# Editing a minibinder against a DUF2383 protein

The target is a DUF2383 domain-containing protein from Myxococcota: MQNVQVTRTTAGNEIDQLNSFLRGEISAVETYRQVIDRLGSLPEAAELRDCMRSHEHRVMRLREEIQRRGGTAAESSGPWGAFVKMIEGGAKAFGPKAAIAVLEQGEDHGRNDYQRDLGALSREGKILVEQYLLPEQLRTHAVISRLKRMLP

The starting binder has 78 residues: MKQKYKDMLAVNLAKVAIPVGDFGEKIYSRKEAGKPPFTTKELLALYEEAREKAKDSIAAIGEILKEAEAYDKATGEN

The two are predicted to dock like this:
Amino acid sequence: MQNVQVTRTTAGNEIDQLNSFLRGEISAVETYRQVIDRLGSLPEAAELRDCMRSHEHRVMRLREEIQRRGGTAAESSGPWGAFVKMIEGGAKAFGPKAAIAVLEQGEDHGRNDYQRDLGALSREGKILVEQYLLPEQLRTHAVISRLKRMLP
Amino acid sequence: MKQKYKDMLAVNLAKVAIPVGDFGEKIYSRKEAGKPPFTTKELLALYEEAREKAKDSIAAIGEILKEAEAYDKATGEN
Repeated sequence: MQNVQVTRTTAGNEIDQLNSFLRGEISAVETYRQVIDRLGSLPEAAELRDCMRSHEHRVMRLREEIQRRGGTAAESSGPWGAFVKMIEGGAKAFGPKAAIAVLEQGEDHGRNDYQRDLGALSREGKILVEQYLLPEQLRTHAVISRLKRMLP
Repeated sequence: MKQKYKDMLAVNLAKVAIPVGDFGEKIYSRKEAGKPPFTTKELLALYEEAREKAKDSIAAIGEILKEAEAYDKATGEN
């Protein structure tokens, strides 16, 4: 006879980890929006909008995966709100290179999360990270790093 | 304040904010999971980790502002 309690505990731990990823991705979308509002007239804005779309799609996908597992998807960036408010308060004063460097700090953190925080994930959850979330994170990180290097 | 100092300040503020946000995320995630709160000893360890990651950037903010003040004095911009 199998212990159903073990299965429920594992699913709950995975939902919690997916929600932690989701709060980070919501924060990323909000941060990109602030930078794009400032830099929207620059050539770099097109690639910034593409990166923001990647994070938006990750938010939608994470919400769907959490809901499919019977969880409640986070609706806000949670404790990352302080970071977003700092960016909102300073975005008008920052030069383009500094704004991009701030985005890169967020991209670094997101990459580290997807490379390290897999212990609570099921095999299906690890596949979601390995086949979608991490590849997209690496792609947007590379775009942002290149844009930072191109600015004076 | 001259733009180069504003830019350096912004980067270092982000470098401070990220380990602080990560510390907050760990506490928030624990509560959302319905687990017992971190003990005081565990919180101290998380705090020490966040402080260590932020310490160089906090120091850099101080140096940036001192340099910006010296620049303002030398150029008459107050």

The binder's first helix lies across a mostly helical site. There the target offers hydrophobic side chains, including Trp80, Phe83, Met86, Phe94 and Val102, and a polar edge formed by Asp16, Ser20 and Arg23. All structures and binding effects here are a model's plausible guesses, not measurements.

Each trial edits the template, the best binder so far, and edits are carried forward only if the variant ranks higher. Edited residues lie in the binder's first helix unless placed elsewhere.

## Trial 1: Ala17→Met

Ala17 rests against target Phe83 and Met86. What does a longer hydrophobic side chain do here?

Prediction: The variant is predicted to bind more tightly and becomes the template. Met17 keeps both partners and reaches target Ala82, probably covering the nonpolar patch more fully.

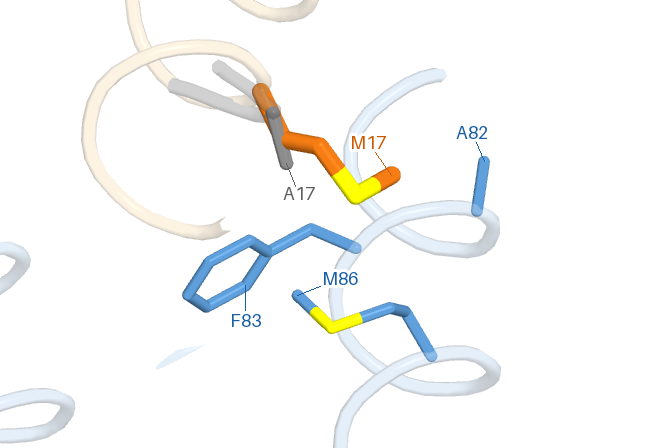
Ala17→Met, with the old side chain gray, the new one orange and target Ala82, Phe83 and Met86 blue. The close-ups each come from a single predicted structure, whose polar contacts are dashed; the text follows the consensus of the predictions, so the two can differ.

## Trial 2: Asp7→Ala and Tyr28→Arg

Asp7 hydrogen-bonds to the target's Gly95 backbone and touches its Ala98, while Tyr28 lies against target Arg23 and Pro79. How do these replacements fare?

Prediction: Predicted binding is greatly reduced, with no reliable placement of the binder. Alanine cannot make the hydrogen bond, and arginine may repel target Arg23; either could be responsible.

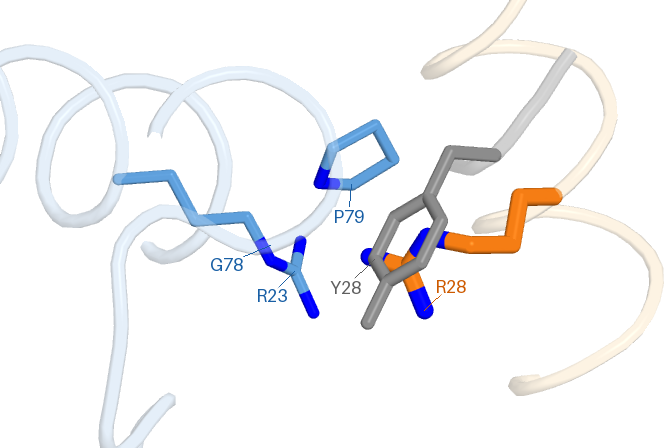
Tyr28→Arg beside target Arg23, Gly78 and Pro79.

## Trial 3: Asp22→Glu and Glu25→Phe

Asp22 touches the target's Trp80, hydrogen-bonds to its His109 and sits near its like-charged Asp113. Glu25 hydrogen-bonds to target Ser20 and forms a salt bridge with target Arg23. What if one acid lengthens and the other turns aromatic?

Prediction: The pair ranks far lower, and its docking is uncertain. Phenylalanine cannot supply Glu25's polar bonds, a plausible cause, though Glu22 may contribute.

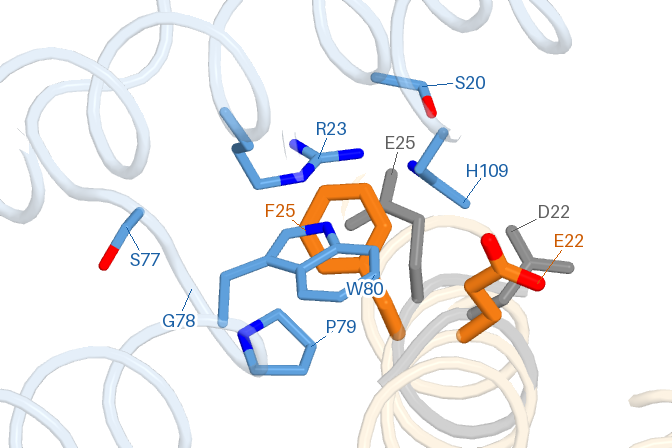
Asp22→Glu and Glu25→Phe, laid onto the template's pose, near target Ser20, Arg23, Trp80 and His109.

## Trial 4: Tyr28→Val

Tyr28 leans on target Arg23 and Pro79. How does a small, branched side chain compare?

Prediction: This design is predicted to bind more weakly. Val28 touches the same residues, but presumably covers them less well than a broad ring.

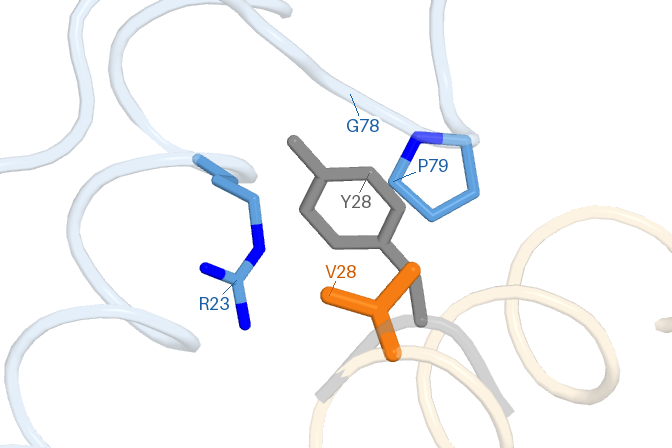
Tyr28→Val with target Arg23, Gly78 and Pro79.

## Trial 5: Met8→Gln and Glu48→Leu

Neither Met8 nor Glu48, which is in the second helix, has a steady partner on the target. What follows from changing both?

Prediction: Predicted binding is improved, and both edits join the template. Neither new residue makes steady contact, so the interface does not explain the gain.

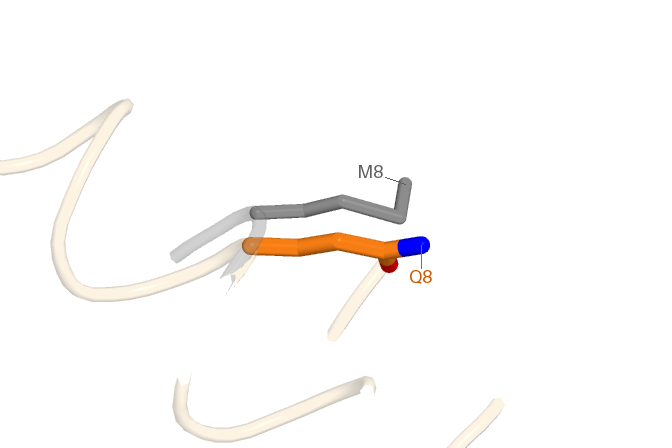
Met8→Gln, with no target residue near enough to draw.

## Trial 6: Ala14→Asp and Ser29→Asp

Ala14 sits against target Val102 and Gln105, and Ser29 grazes target Asp16 and Arg23. What happens when both become acidic?

Prediction: The result is a large predicted loss, without a dependable bound structure. Burying a charge beside target Val102 is probably costly, although Asp29 might also repel target Asp16.

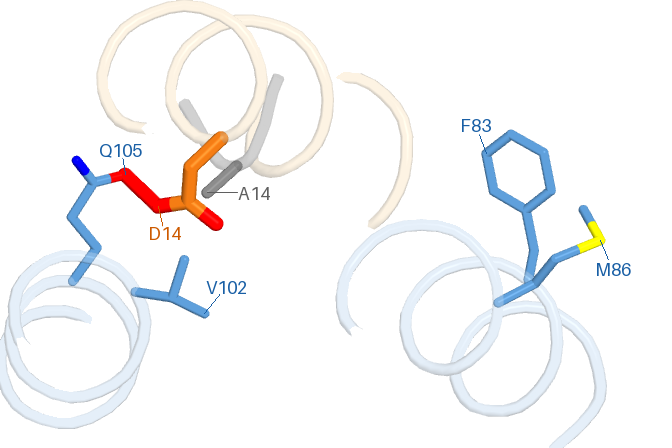
Ala14→Asp among target Phe83, Met86, Val102 and Gln105.

## Trial 7: Met17→Ala

Met17 spans target Ala82, Phe83 and Met86. How does the present template respond to restoring alanine?

Prediction: The reversal ranks far lower. Ala17 no longer reaches target Ala82, and binder Leu13 loses target Met86. Binder Ala33 and Lys35 pick up target Asp16 and Asn13 respectively, apparently too little to offset the thinner hydrophobic packing.

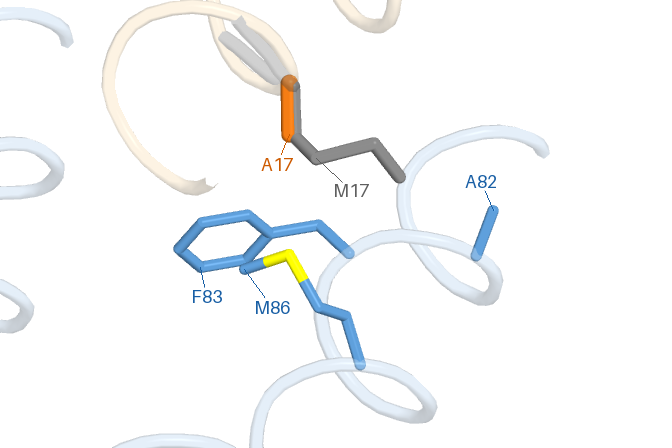
Met17→Ala facing target Ala82, Phe83 and Met86.

## Trial 8: Ala14→Thr and Glu25→Met

Ala14 meets target Val102 and Gln105, while Glu25 bonds with target Ser20 and Arg23. What do these uncharged substitutes do?

Prediction: Together they are predicted to be very damaging, leaving the binder's position unresolved. Methionine cannot form the salt bridge and threonine may crowd its neighbours, but their effects cannot be separated.

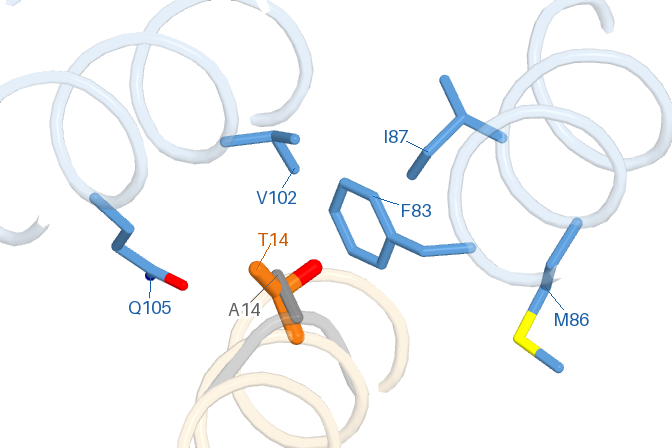
Ala14→Thr near target Phe83, Met86, Val102 and Gln105.

## Trial 9: Gly21→Leu and Gly34→Lys

Gly21 only brushes target Pro79 and Trp80, and Gly34, in a loop, has no steady target contact. What comes of giving both side chains?

Prediction: The variant ranks higher, and both edits are kept. Leu21 nestles against target Trp80, Ala82 and Phe83, while Lys34 finds no steady partner. Binder Ile18 gains target Trp80, Ala33 meets target Asp16, and Lys35 hydrogen-bonds to target Asn13. Leucine plausibly fills a hydrophobic gap, but neither edit is tested alone.

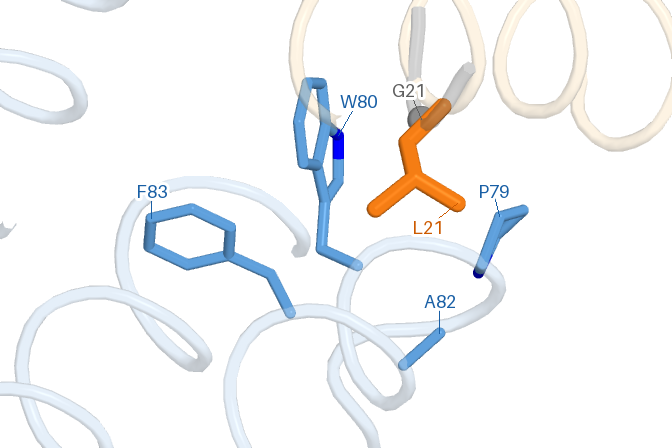
Gly21→Leu with target Pro79, Trp80, Ala82 and Phe83.

## Trial 10: Glu25→Arg

Glu25 pairs with target Arg23 and hydrogen-bonds to target Ser20. What does reversing its charge do?

Prediction: Predicted binding drops sharply, and no convincing complex emerges. Arginine probably turns attraction to target Arg23 into repulsion. A need for the acid would also fit the phenylalanine and methionine variants.

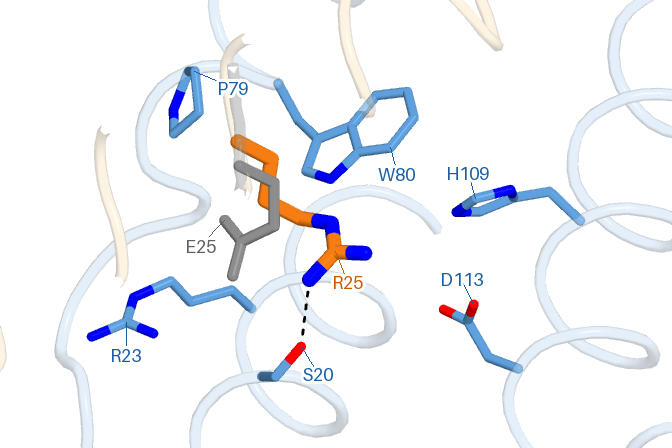
Glu25→Arg near target Ser20, Arg23 and Trp80.

## Trial 11: Ile18→Gln and Ala33→Asn

Ile18 is tucked among target Trp80, Phe83, Gln105 and His109, and Ala33 touches target Asp16. How do polar amides fare in their place?

Prediction: The design is predicted to bind far more weakly, and its contacts cannot be trusted. Glutamine probably suits the aromatic surroundings poorly, though Asn33 may share the blame.

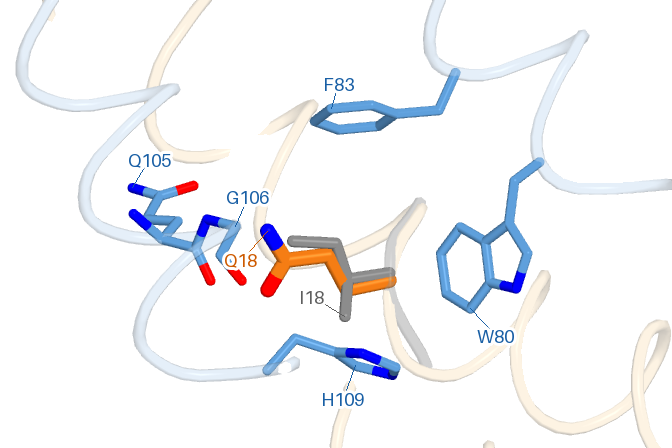
Ile18→Gln among target Trp80, Phe83, Gln105 and His109.

## Trial 12: Leu21→Arg and Tyr28→Leu

Leu21 covers target Trp80, Ala82 and Phe83, while Tyr28 now contacts target Arg23, Gly78 and Pro79. Where does this combination rank?

Prediction: It ranks far lower, with no clear binding arrangement. Arginine would bring charge onto a hydrophobic patch and leucine lacks tyrosine's flat ring, so both may cost something.

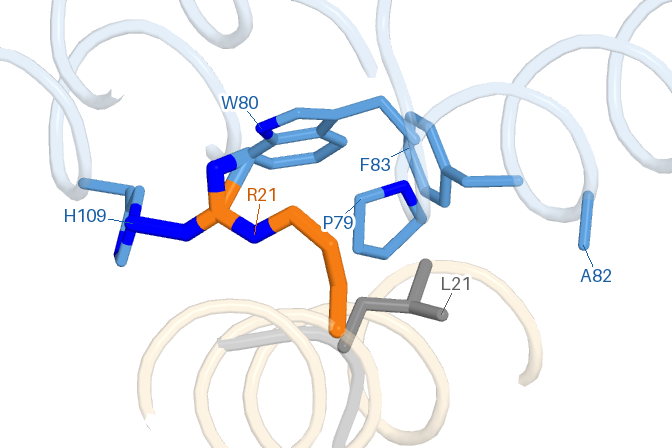
Leu21→Arg beside target Trp80, Ala82 and Phe83.

## Trial 13: Asp7→Leu and Ala33→Asp

Asp7 engages the target's Gly95 backbone and Ala98, and Ala33 adjoins target Asp16. What if an acid is removed at one end of the helix and added at the other?

Prediction: Predicted binding is reduced. Leu7 touches target Lys97 and Ala98 but forfeits the hydrogen bond, while Asp33 sits against the like-charged target Asp16. Either could explain the loss, and other contacts shift too.

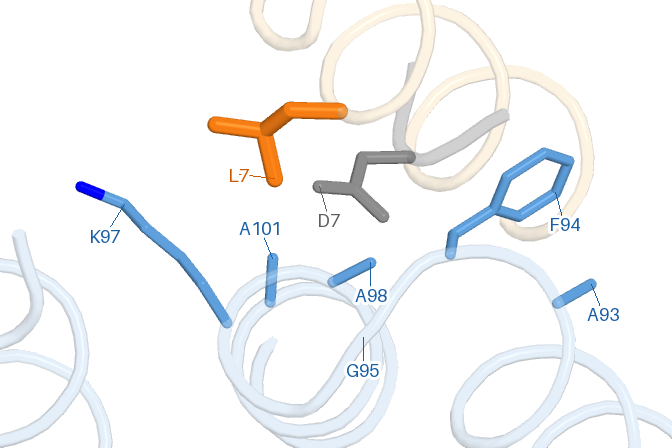
Asp7→Leu near target Gly95, Lys97 and Ala98.

## Trial 14: Ala10→Phe and Met17→Ala

Ala10 touches target Phe94, and Met17 lies over target Ala82, Phe83 and Met86. What is the net effect of enlarging one and shrinking the other?

Prediction: Predicted binding is about unchanged, so the template stays. Phe10 reaches target Ile87, Phe94, Ala98 and Val102, while Ala17 retains only target Met86. The ring may make up for the missing methionine, though binder Leu21, absent in trial 7, could also soften that loss.

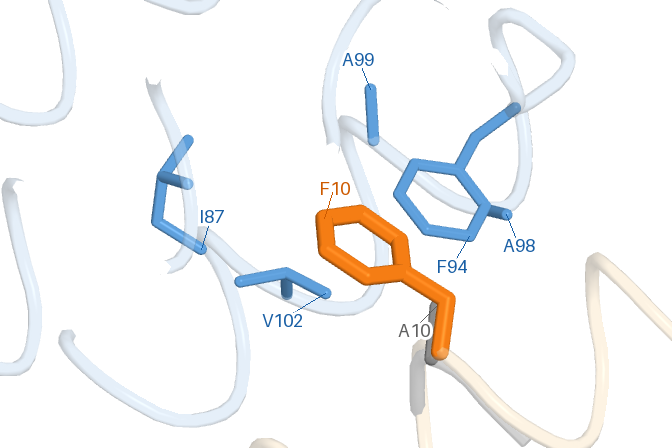
Ala10→Phe among target Ile87, Phe94, Ala98 and Val102.

## Trial 15: Val11→Glu and Ala14→Val

Val11 rests on target Ala98, and Ala14 now fits against target Phe83, Val102 and Gln105. What do added charge and bulk bring?

Prediction: They bring a large predicted loss. Glu11 shifts to target Ala101 and forms a salt bridge with target Lys148, and Val14 keeps alanine's partners. However, binder Leu13 loses target Met86 and binder Leu21 loses target Ala82. Valine may wedge the helix outward, though glutamate could also be at fault.

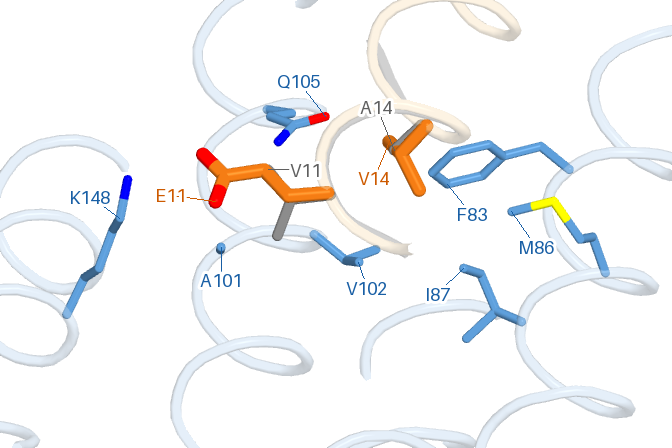
Val11→Glu and Ala14→Val with target Phe83, Ala101, Val102, Gln105 and Lys148.

## Trial 16: Tyr28→Gln

Tyr28 lies along target Arg23, Gly78 and Pro79. How does a flexible polar side chain compare?

Prediction: The edit is predicted to be highly damaging. Gln28 keeps target Arg23 and Pro79 but misses Gly78, and binder Ala33 parts from target Asp16. As with valine, the ring's broad surface seems hard to replace.

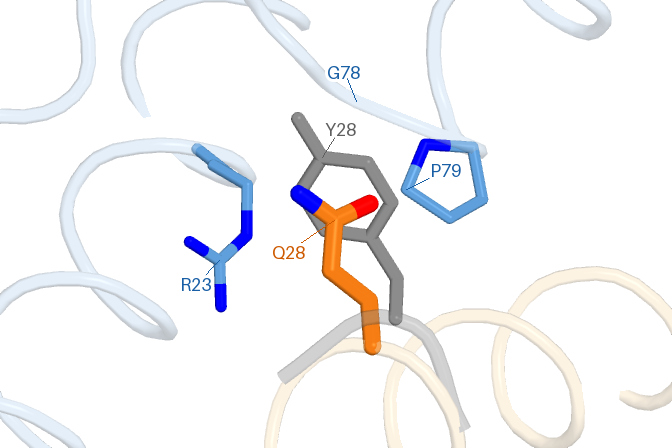
Tyr28→Gln beside target Arg23, Gly78 and Pro79.

## Trial 17: Val11→Ile and Ala33→Met

Val11 contacts target Ala98, and Ala33 contacts target Asp16. What happens with larger hydrophobic residues at both?

Prediction: The variant ranks lower. Ile11 trades target Ala98 for Ala101, and Met33 touches target Gly12 as well as Asp16. These contacts offer no clear reason for the loss.

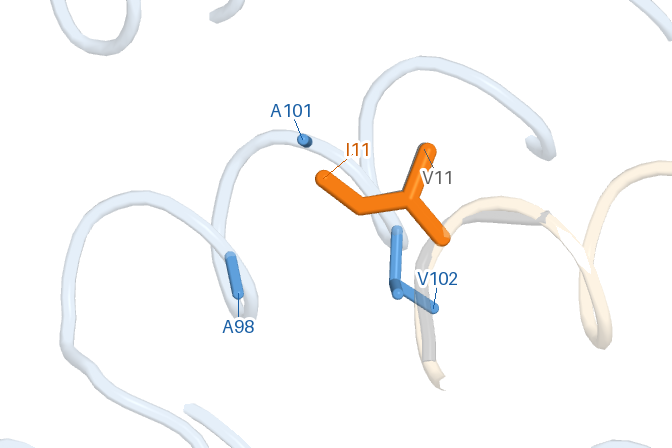
Val11→Ile near target Ala98, Ala101 and Val102.

## Ala17→Met, Met8→Gln, Glu48→Leu, Gly21→Leu and Gly34→Lys together

The best design is the template from trial 9. It is predicted to bind far more tightly than the starting binder, and its interface is modelled with confidence.

Its sequence is: MKQKYKDQLAVNLAKVMIPVLDFGEKIYSRKEAKKPPFTTKELLALYLEAREKAKDSIAAIGEILKEAEAYDKATGEN

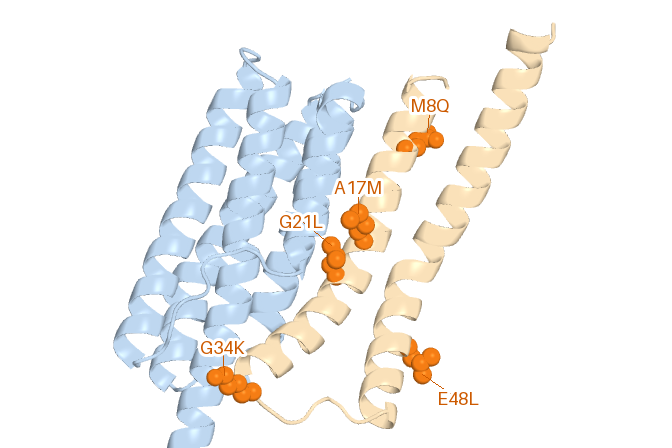
The final complex, with the target pale blue, the binder pale orange and side chains that differ from the start as orange spheres.

## What this target wants

The predictions favor a helix that lays sizeable hydrophobic side chains, here Met17, Ile18 and Leu21, over the target's Trp80, Ala82, Phe83 and Met86. Beside them, binder position 14 seems best kept as alanine, although its replacements all come paired with other edits. Phenylalanine at binder position 10 may extend the packing toward target Phe94, but is untested alone.

Around this core, the predictions favor binder Glu25 for target Ser20 and Arg23, and the ring of binder Tyr28 against target Arg23 and Pro79. Paired edits give weaker support to keeping binder Asp7 for the target's Gly95 backbone, along with binder Val11 and Ala33.

They argue against charged or polar residues in the core, a positive charge facing target Arg23 and, less certainly, an acid beside target Asp16. Added bulk or a new salt bridge does not ensure a predicted gain, especially when existing packing is lost.